# Reshaping an antibody interface on an HPr phosphocarrier protein

The surface covered by this antibody Fv spans the edge of a β-sheet, nearby loops and one face of a helix. It belongs to an HPr family phosphocarrier protein from Coprococcus catus. Every structure here is modelled, and every effect on binding is judged from a predicted interface, with nothing measured.

Target sequence: MISAQVTIHTPHGLHLRPAGELAEEALKYRCRVSLAHGDKEISAKSLLGILSLCIRQDTEITVVCDGMDEQEALEGMVQFIEHL

Starting antibody: VH: DVQLQESGPSLVKPSQTLSLTCSVTGDSITRRSWSWIRKFPGNRLEYMGFVENNGKTDYNPSLKSRISITRDTSKNQYYLDLNSVTTEDTATYYCANRQGDYWGQGTLVTVSA VL: DIVLTQSPATLSVTPGNSVSLSCRASQSVLKFLHWYQQKSHESPRLLIKYATTLVSGIPSRFSGSGSGTDFTLSINSVETEDFGMYFCQQQFEKPPTFGGGTKLEIK

This is the structural model for those sequences.
């Protein structure tokens, strides 16, 4: 299990469109991919889960990857979010 | 715009506790993770620890028995306490967000009898 | 702890020339390596995040490359304001650690 912090820069945070794109990216990886903010941690593969975090612009979140391809997943997710 | 400012004593006696405050303006401290970093004479940087946006702390194991990082969300401040200091704790102390985008000016703390 | 070894310790350069600064990690940090500049009596300034991403507001003459254990900060056509200390930092494994720095000075 490995993790990294990233900042969400999209103008309206993780609203429907970027949340959907993020979920699609997470589905490329076999391991568990989670997003954490505050006391909540949800699956990054779940659109409704991502939306439930209610992440605003310039909010720091944690990406957590746990499984066989966790290193590839963490690199991919962080790079994807940085260019979202 | 997020701004950070360290405050506290510039001189601390050995065996005492070094206590510093970081005042944050321009954003709520609950939206980010916040860290303390120090620079020793000779340009060596050491990451001391951080407090996450949920209040959980993570400390450098080299300091774990001596360090405490706390925050007061109502004042938008977070704090460093370093117990049992020695002259080897003489350094410039910085507050910064964990991602490193924003830094305070730094404050030199000298530990001397 | 992950040790970051920066080389050279001091790099002398004539303004207008290009330079490369090296950072080597004792184990893989993937792309979770960041570069800072620190001038005398100033706070560190983040230049490059995640090995290759230029921070907003940093001049495009700065660039980063590498992954895993070997990383490079490149400065194309060094300017007089670029002289100072450069540090790499990893935030892949706890505790976060810094390299020992490279001093960039005028030749």

HC and LC mark the antibody's heavy and light chains, each numbered sequentially, without an antibody numbering scheme. At the start, the HC meets the target's strands and loops around Gln5, His37 and Glu60, largely through hydrogen bonds. The LC lies mainly along the target helix from Gln71 to Glu82. Each mutant is built on and compared with the working design, the best one so far.

## Mutant 1: HC p.Arg31His and p.Ser33Lys

In CDR-H1, HC Arg31 hydrogen-bonds to target Thr59 and the backbone of target Gln57, close to the like charge of target Arg56. HC Ser33 bonds to target Glu60 through both backbone and side chain.

Together, the replacements are predicted to weaken binding. The antibody no longer has a reliable placement on the target. Lysine complements glutamate in charge but may be too long for serine's space, although either replacement could be responsible.

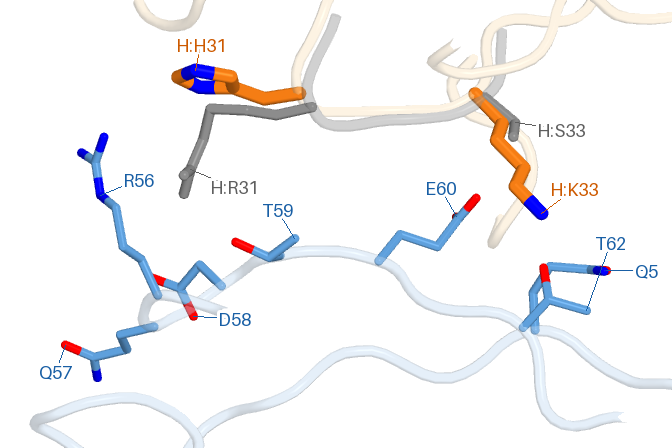
HC p.Arg31His and p.Ser33Lys, overlaid on the earlier pose near target Arg56 to Glu60, with old side chains gray, new ones orange and target residues blue. These views use one predicted model apiece and draw its polar contacts as dashes; a bond that most other predictions lack is treated as absent in the text.

## Mutant 2: HC p.Arg31Asp and p.Gln99Met

HC Arg31, beside target Gln57 and Thr59, takes the opposite charge. HC Gln99 in CDR-H3 hydrogen-bonds to target Thr7 and the Gln5 backbone, and rests against target Gln5, Val6 and Glu60.

Of the two, the working design and this mutant, the better predicted binder is the working design. The mutant's position is uncertain. Aspartate lacks arginine's reach and methionine lacks glutamine's amide, so both could cost hydrogen bonds.

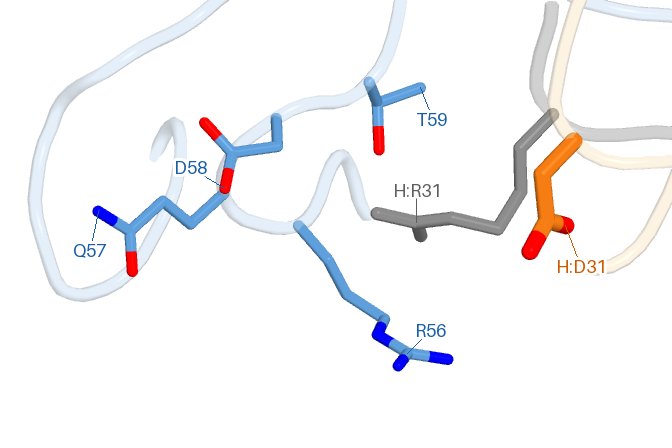
HC p.Arg31Asp, overlaid on the earlier pose beside target Arg56, Gln57, Asp58 and Thr59.

## Mutant 3: LC p.Phe92Tyr

LC Phe92 in CDR-L3 has no consistent contact with the target, and tyrosine adds a hydroxyl to its ring.

The replacement appears detrimental to predicted binding. No dependable arrangement of the complex emerges, and the original contacts do not explain why.

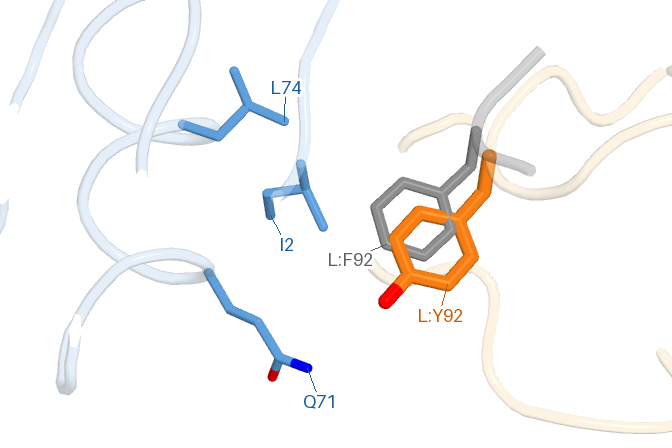
LC p.Phe92Tyr with target Ile2, Gln71 and Leu74.

## Mutant 4: HC p.Gln99Phe

HC Gln99, which bonds to the target strand at Gln5 and Thr7, now changes alone.

In this mutant, the modelled interaction with the target is weakened. How it docks is unclear. A bulky ring with no hydrogen-bonding groups probably suits this polar strand edge less well than an amide does.

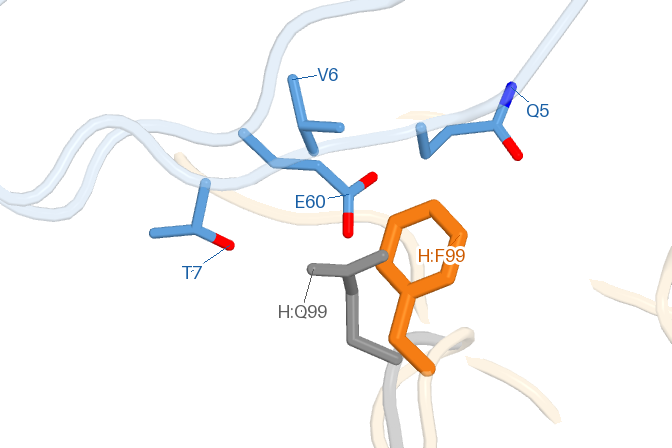
HC p.Gln99Phe, overlaid on the earlier pose beside target Gln5, Val6, Thr7 and Glu60.

## Mutant 5: HC p.Arg31Lys and LC p.Pro95Ile

HC position 31 keeps its positive charge but gives up the guanidinium group of the arginine that bonds to target Gln57 and Thr59. LC Pro95 in CDR-L3 has no regular target partner.

The pair is predicted to improve binding, and both replacements enter the working design. HC Lys31 keeps the bond to the Gln57 backbone, loses that to Thr59 and forms a backbone-to-backbone bond with target Glu60. HC Gln99 loses its bond to the target Gln5 backbone, while LC Ile95 makes no lasting contact. Lysine may fit better, or removing proline may relax CDR-L3, but the effects cannot be separated.

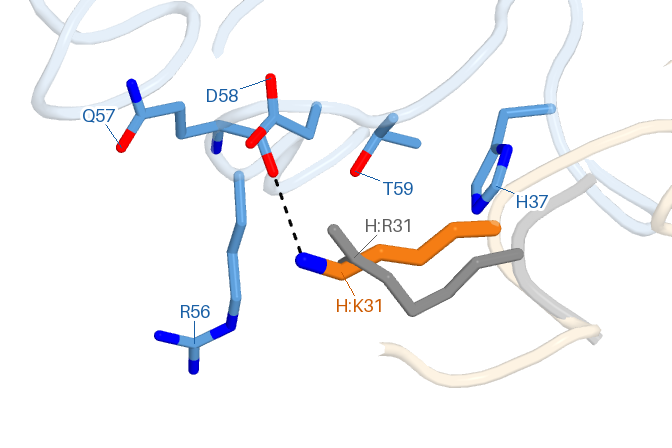
HC p.Arg31Lys with target His37 and Arg56 to Thr59.

## Mutant 6: LC p.Leu30Gln

LC Leu30 in CDR-L1 leans on Gln71 and Glu75 of the target helix.

Between this mutant and the working design, the prediction favors the working design by a wide margin. The mutant finds no convincing binding mode. Even polar target residues have nonpolar stems, and leucine probably covers these better than glutamine can.

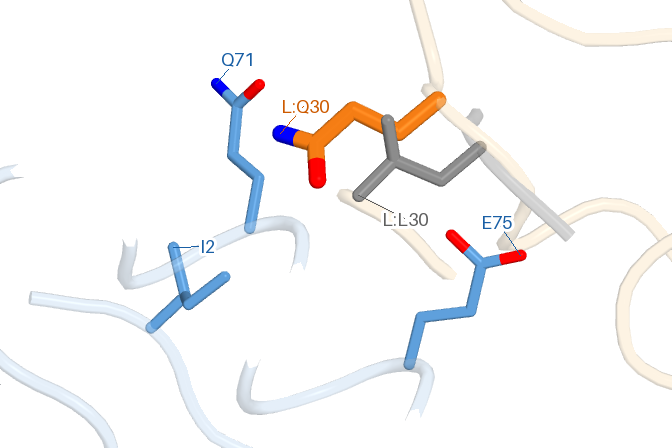
LC p.Leu30Gln with target Ile2, Gln71 and Glu75.

## Mutant 7: HC p.Arg32Gly

HC Arg32 in CDR-H1 lies against target Asp58 and hydrogen-bonds to its backbone.

Glycine appears highly detrimental to predicted binding. The modelled complex becomes unreliable. Removing the side chain probably costs the grip on Asp58 and may also loosen the loop.

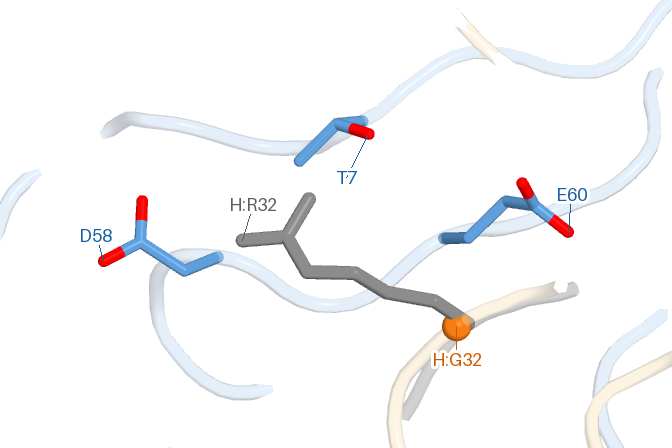
HC p.Arg32Gly with target Thr7, Asp58 and Glu60.

## Mutant 8: LC p.Phe32Leu

LC Phe32 in CDR-L1 covers a hydrophobic patch formed by target Ala4, Leu74 and Val78.

With leucine, the predicted interaction is about preserved, and the working design keeps phenylalanine. LC Leu32 touches only Ala4, and HC Arg98 loses a hydrogen bond to target Gln5. A smaller nonpolar group seems sufficient, a reminder that lost contacts need not change the outcome.

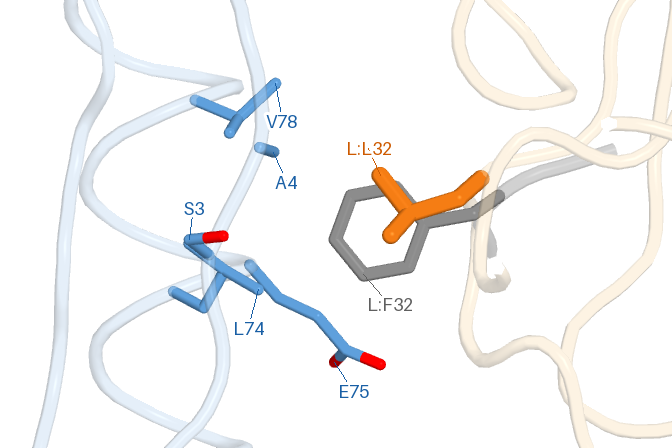
LC p.Phe32Leu with target Ala4, Leu74, Glu75 and Val78.

## Mutant 9: HC p.Ser33Asp and LC p.Leu30Ile

HC Ser33 hydrogen-bonds to target Glu60, while LC Leu30 rests on target Gln71 and Glu75.

These replacements are expected to weaken binding greatly. The antibody's placement is left unresolved. Aspartate could repel Glu60, and β-branched isoleucine could sit awkwardly on the helix, but neither is tested alone.

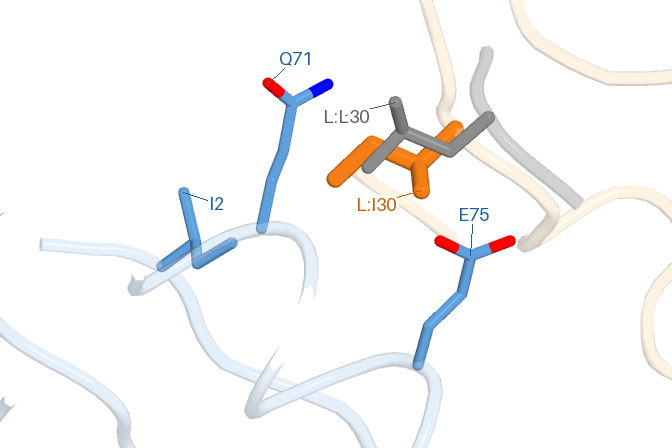
LC p.Leu30Ile with target Ile2, Gln71 and Glu75.

## Mutant 10: HC p.Arg32Tyr

HC Arg32, the partner of target Asp58, is exchanged for a large aromatic residue.

Of the two designs, the working design is by far the better predicted binder. The mutant cannot be positioned with confidence. Since both glycine and tyrosine fare badly, bulk alone seems insufficient. Arginine's flexible reach, hydrogen-bond donors and positive charge probably suit this acidic stretch.

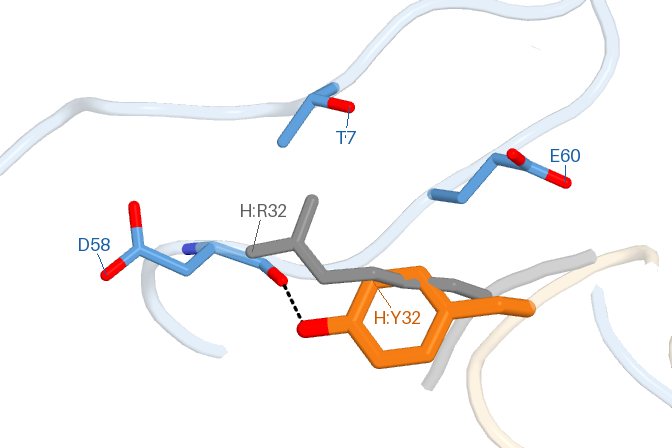
HC p.Arg32Tyr with target Thr7, Asp58 and Glu60.

## Mutant 11: LC p.Lys31Ile

LC Lys31 in CDR-L1 hydrogen-bonds to target Glu75 through its own backbone.

Isoleucine appears highly beneficial to predicted binding and joins the working design. In place of that bond, LC Ile31 nestles against target Glu75 and Gln79. Lysine was forming no salt bridge, so its charge may have contributed little, whereas a compact nonpolar group can cover the stems of these helix residues.

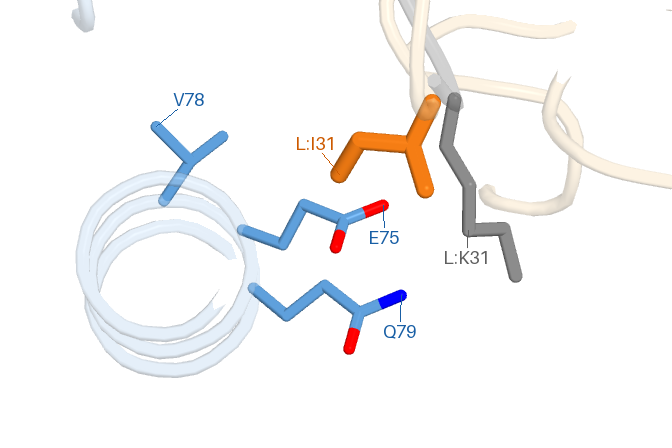
LC p.Lys31Ile with target Glu75, Val78 and Gln79.

## Mutant 12: LC p.Leu30Tyr

LC Leu30 still spans target Gln71 and Glu75, now beside LC Ile31.

With tyrosine, the computed interaction is weakened. LC Tyr30 touches Gln71 but not Glu75, and LC Phe32 loses contact with target Val78, although HC Asn54 gains a bond to the target Gly38 backbone. Taken with the glutamine result, this suggests that leucine's shape and nonpolar character both matter.

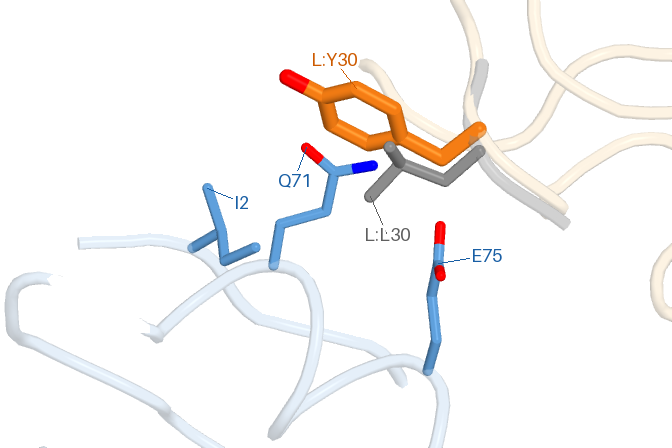
LC p.Leu30Tyr with target Ile2, Gln71 and Glu75.

## Mutant 13: LC p.Phe92Leu

LC Phe92, still without a persistent target contact, becomes smaller while staying nonpolar.

The replacement has essentially no predicted effect on binding and is not carried forward. LC Leu92 also lacks a stable partner, while HC Gln99 picks up contact with target Val6. The position may tolerate leucine more readily than tyrosine's polar tip, though the two are tested in different backgrounds.

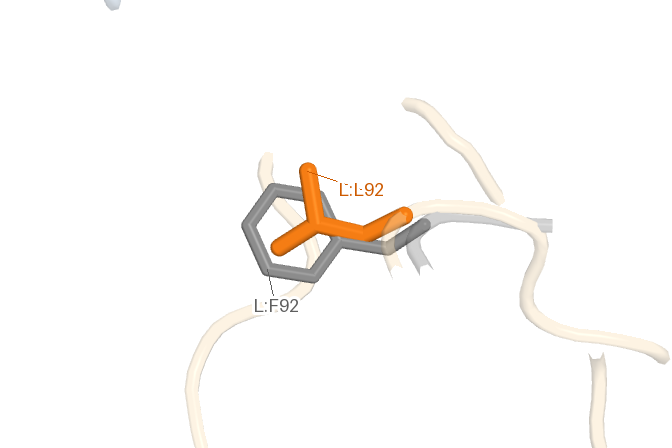
LC p.Phe92Leu, with no target residue near enough to be drawn.

## Mutant 14: HC p.Lys31Arg and LC p.Gln91Leu

HC Lys31 bonds to the backbones of target Gln57 and Glu60 and, in the current model, lies near the positive charge of target Arg56. LC Gln91 in CDR-L3 does not consistently touch the target.

The better predicted binder of the two is the working design. HC Arg31 keeps those bonds, regains the one to target Thr59 and presses against Arg56. HC Asn54 gains a bond to the target Gly38 backbone, while LC Leu91 finds no firm contact. Crowding like charges may outweigh the added bonds, but the LC replacement could equally be the cause.

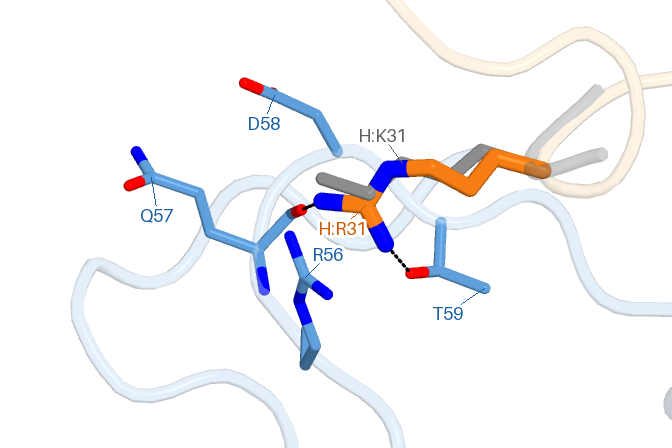
HC p.Lys31Arg with target Arg56, Gln57, Asp58 and Thr59.

## Mutant 15: LC p.Lys49Tyr

LC Lys49, a framework residue, lies against target Glu82 and forms a salt bridge with it.

Tyrosine appears strongly detrimental to predicted binding. No trustworthy docking geometry remains. Unlike the lysine replaced at LC position 31, this one has a direct charge partner, and losing that pairing is the likely cost.

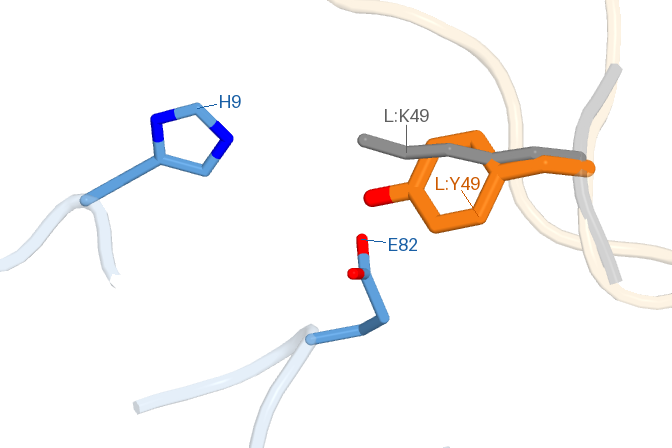
LC p.Lys49Tyr, overlaid on the earlier pose beside target His9 and Glu82.

## Mutant 16: LC p.Glu93Gly

LC Glu93 in CDR-L3 has no sustained contact with the target.

In this mutant, the predicted interaction is strengthened, and glycine enters the working design. LC Gly93 has no target partner either, but neighboring LC Phe92 now rests on target Ile2. Glycine may let the loop adjust, and shedding a negative charge may help near an acidic surface.

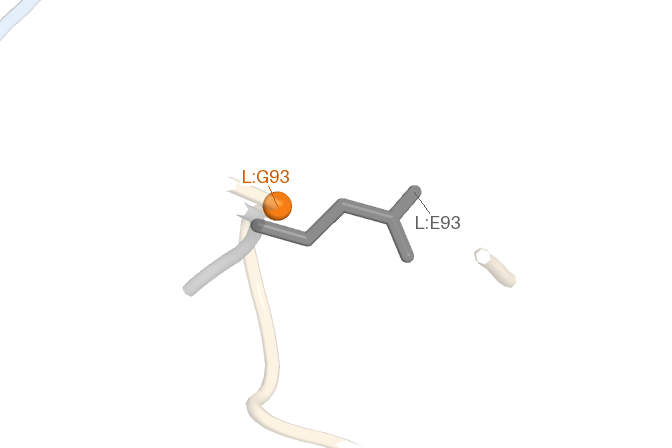
LC p.Glu93Gly, with no target residue near enough to be drawn.

## The resulting design

The best design overall carries HC p.Arg31Lys with LC p.Lys31Ile, p.Glu93Gly and p.Pro95Ile. It has a confidently modelled interface and is predicted to bind far better than the starting antibody.

Final antibody: VH: DVQLQESGPSLVKPSQTLSLTCSVTGDSITKRSWSWIRKFPGNRLEYMGFVENNGKTDYNPSLKSRISITRDTSKNQYYLDLNSVTTEDTATYYCANRQGDYWGQGTLVTVSA VL: DIVLTQSPATLSVTPGNSVSLSCRASQSVLIFLHWYQQKSHESPRLLIKYATTLVSGIPSRFSGSGSGTDFTLSINSVETEDFGMYFCQQQFGKIPTFGGGTKLEIK

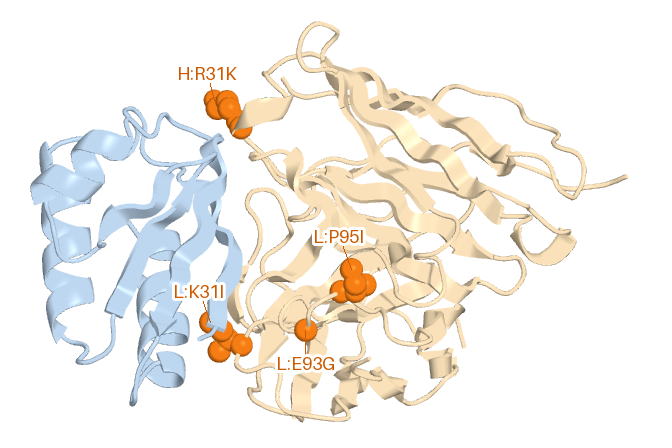
The whole final complex, with the target pale blue, the antibody pale orange and side chains that differ from the start as orange spheres.

## What this target wants from a binder

Along the target helix, the predictions favor compact nonpolar side chains: LC Leu30 on Gln71 and Glu75, and LC Ile31 on Glu75 and Gln79. The target patch around Ala4 accepts phenylalanine or leucine at LC position 32. Target Glu82 favors a positive partner, LC Lys49, with the untested LC Tyr50 alongside.

At the target's strands and loops, the predictions favor hydrogen-bonding residues, notably HC Arg32 at Asp58 and HC Gln99 at Gln5. HC Lys31 near target Gln57 and HC Ser33 at target Glu60 also belong to the best design, though neither position is varied alone. In CDR-L3, the models favor LC Gly93 next to a nonpolar residue at position 92.

The predictions argue against glutamine or tyrosine at LC position 30, tyrosine at LC positions 49 and 92, glycine or tyrosine at HC position 32, and phenylalanine at HC position 99. They favor keeping the established polar anchors while covering the helix with well-fitted nonpolar groups.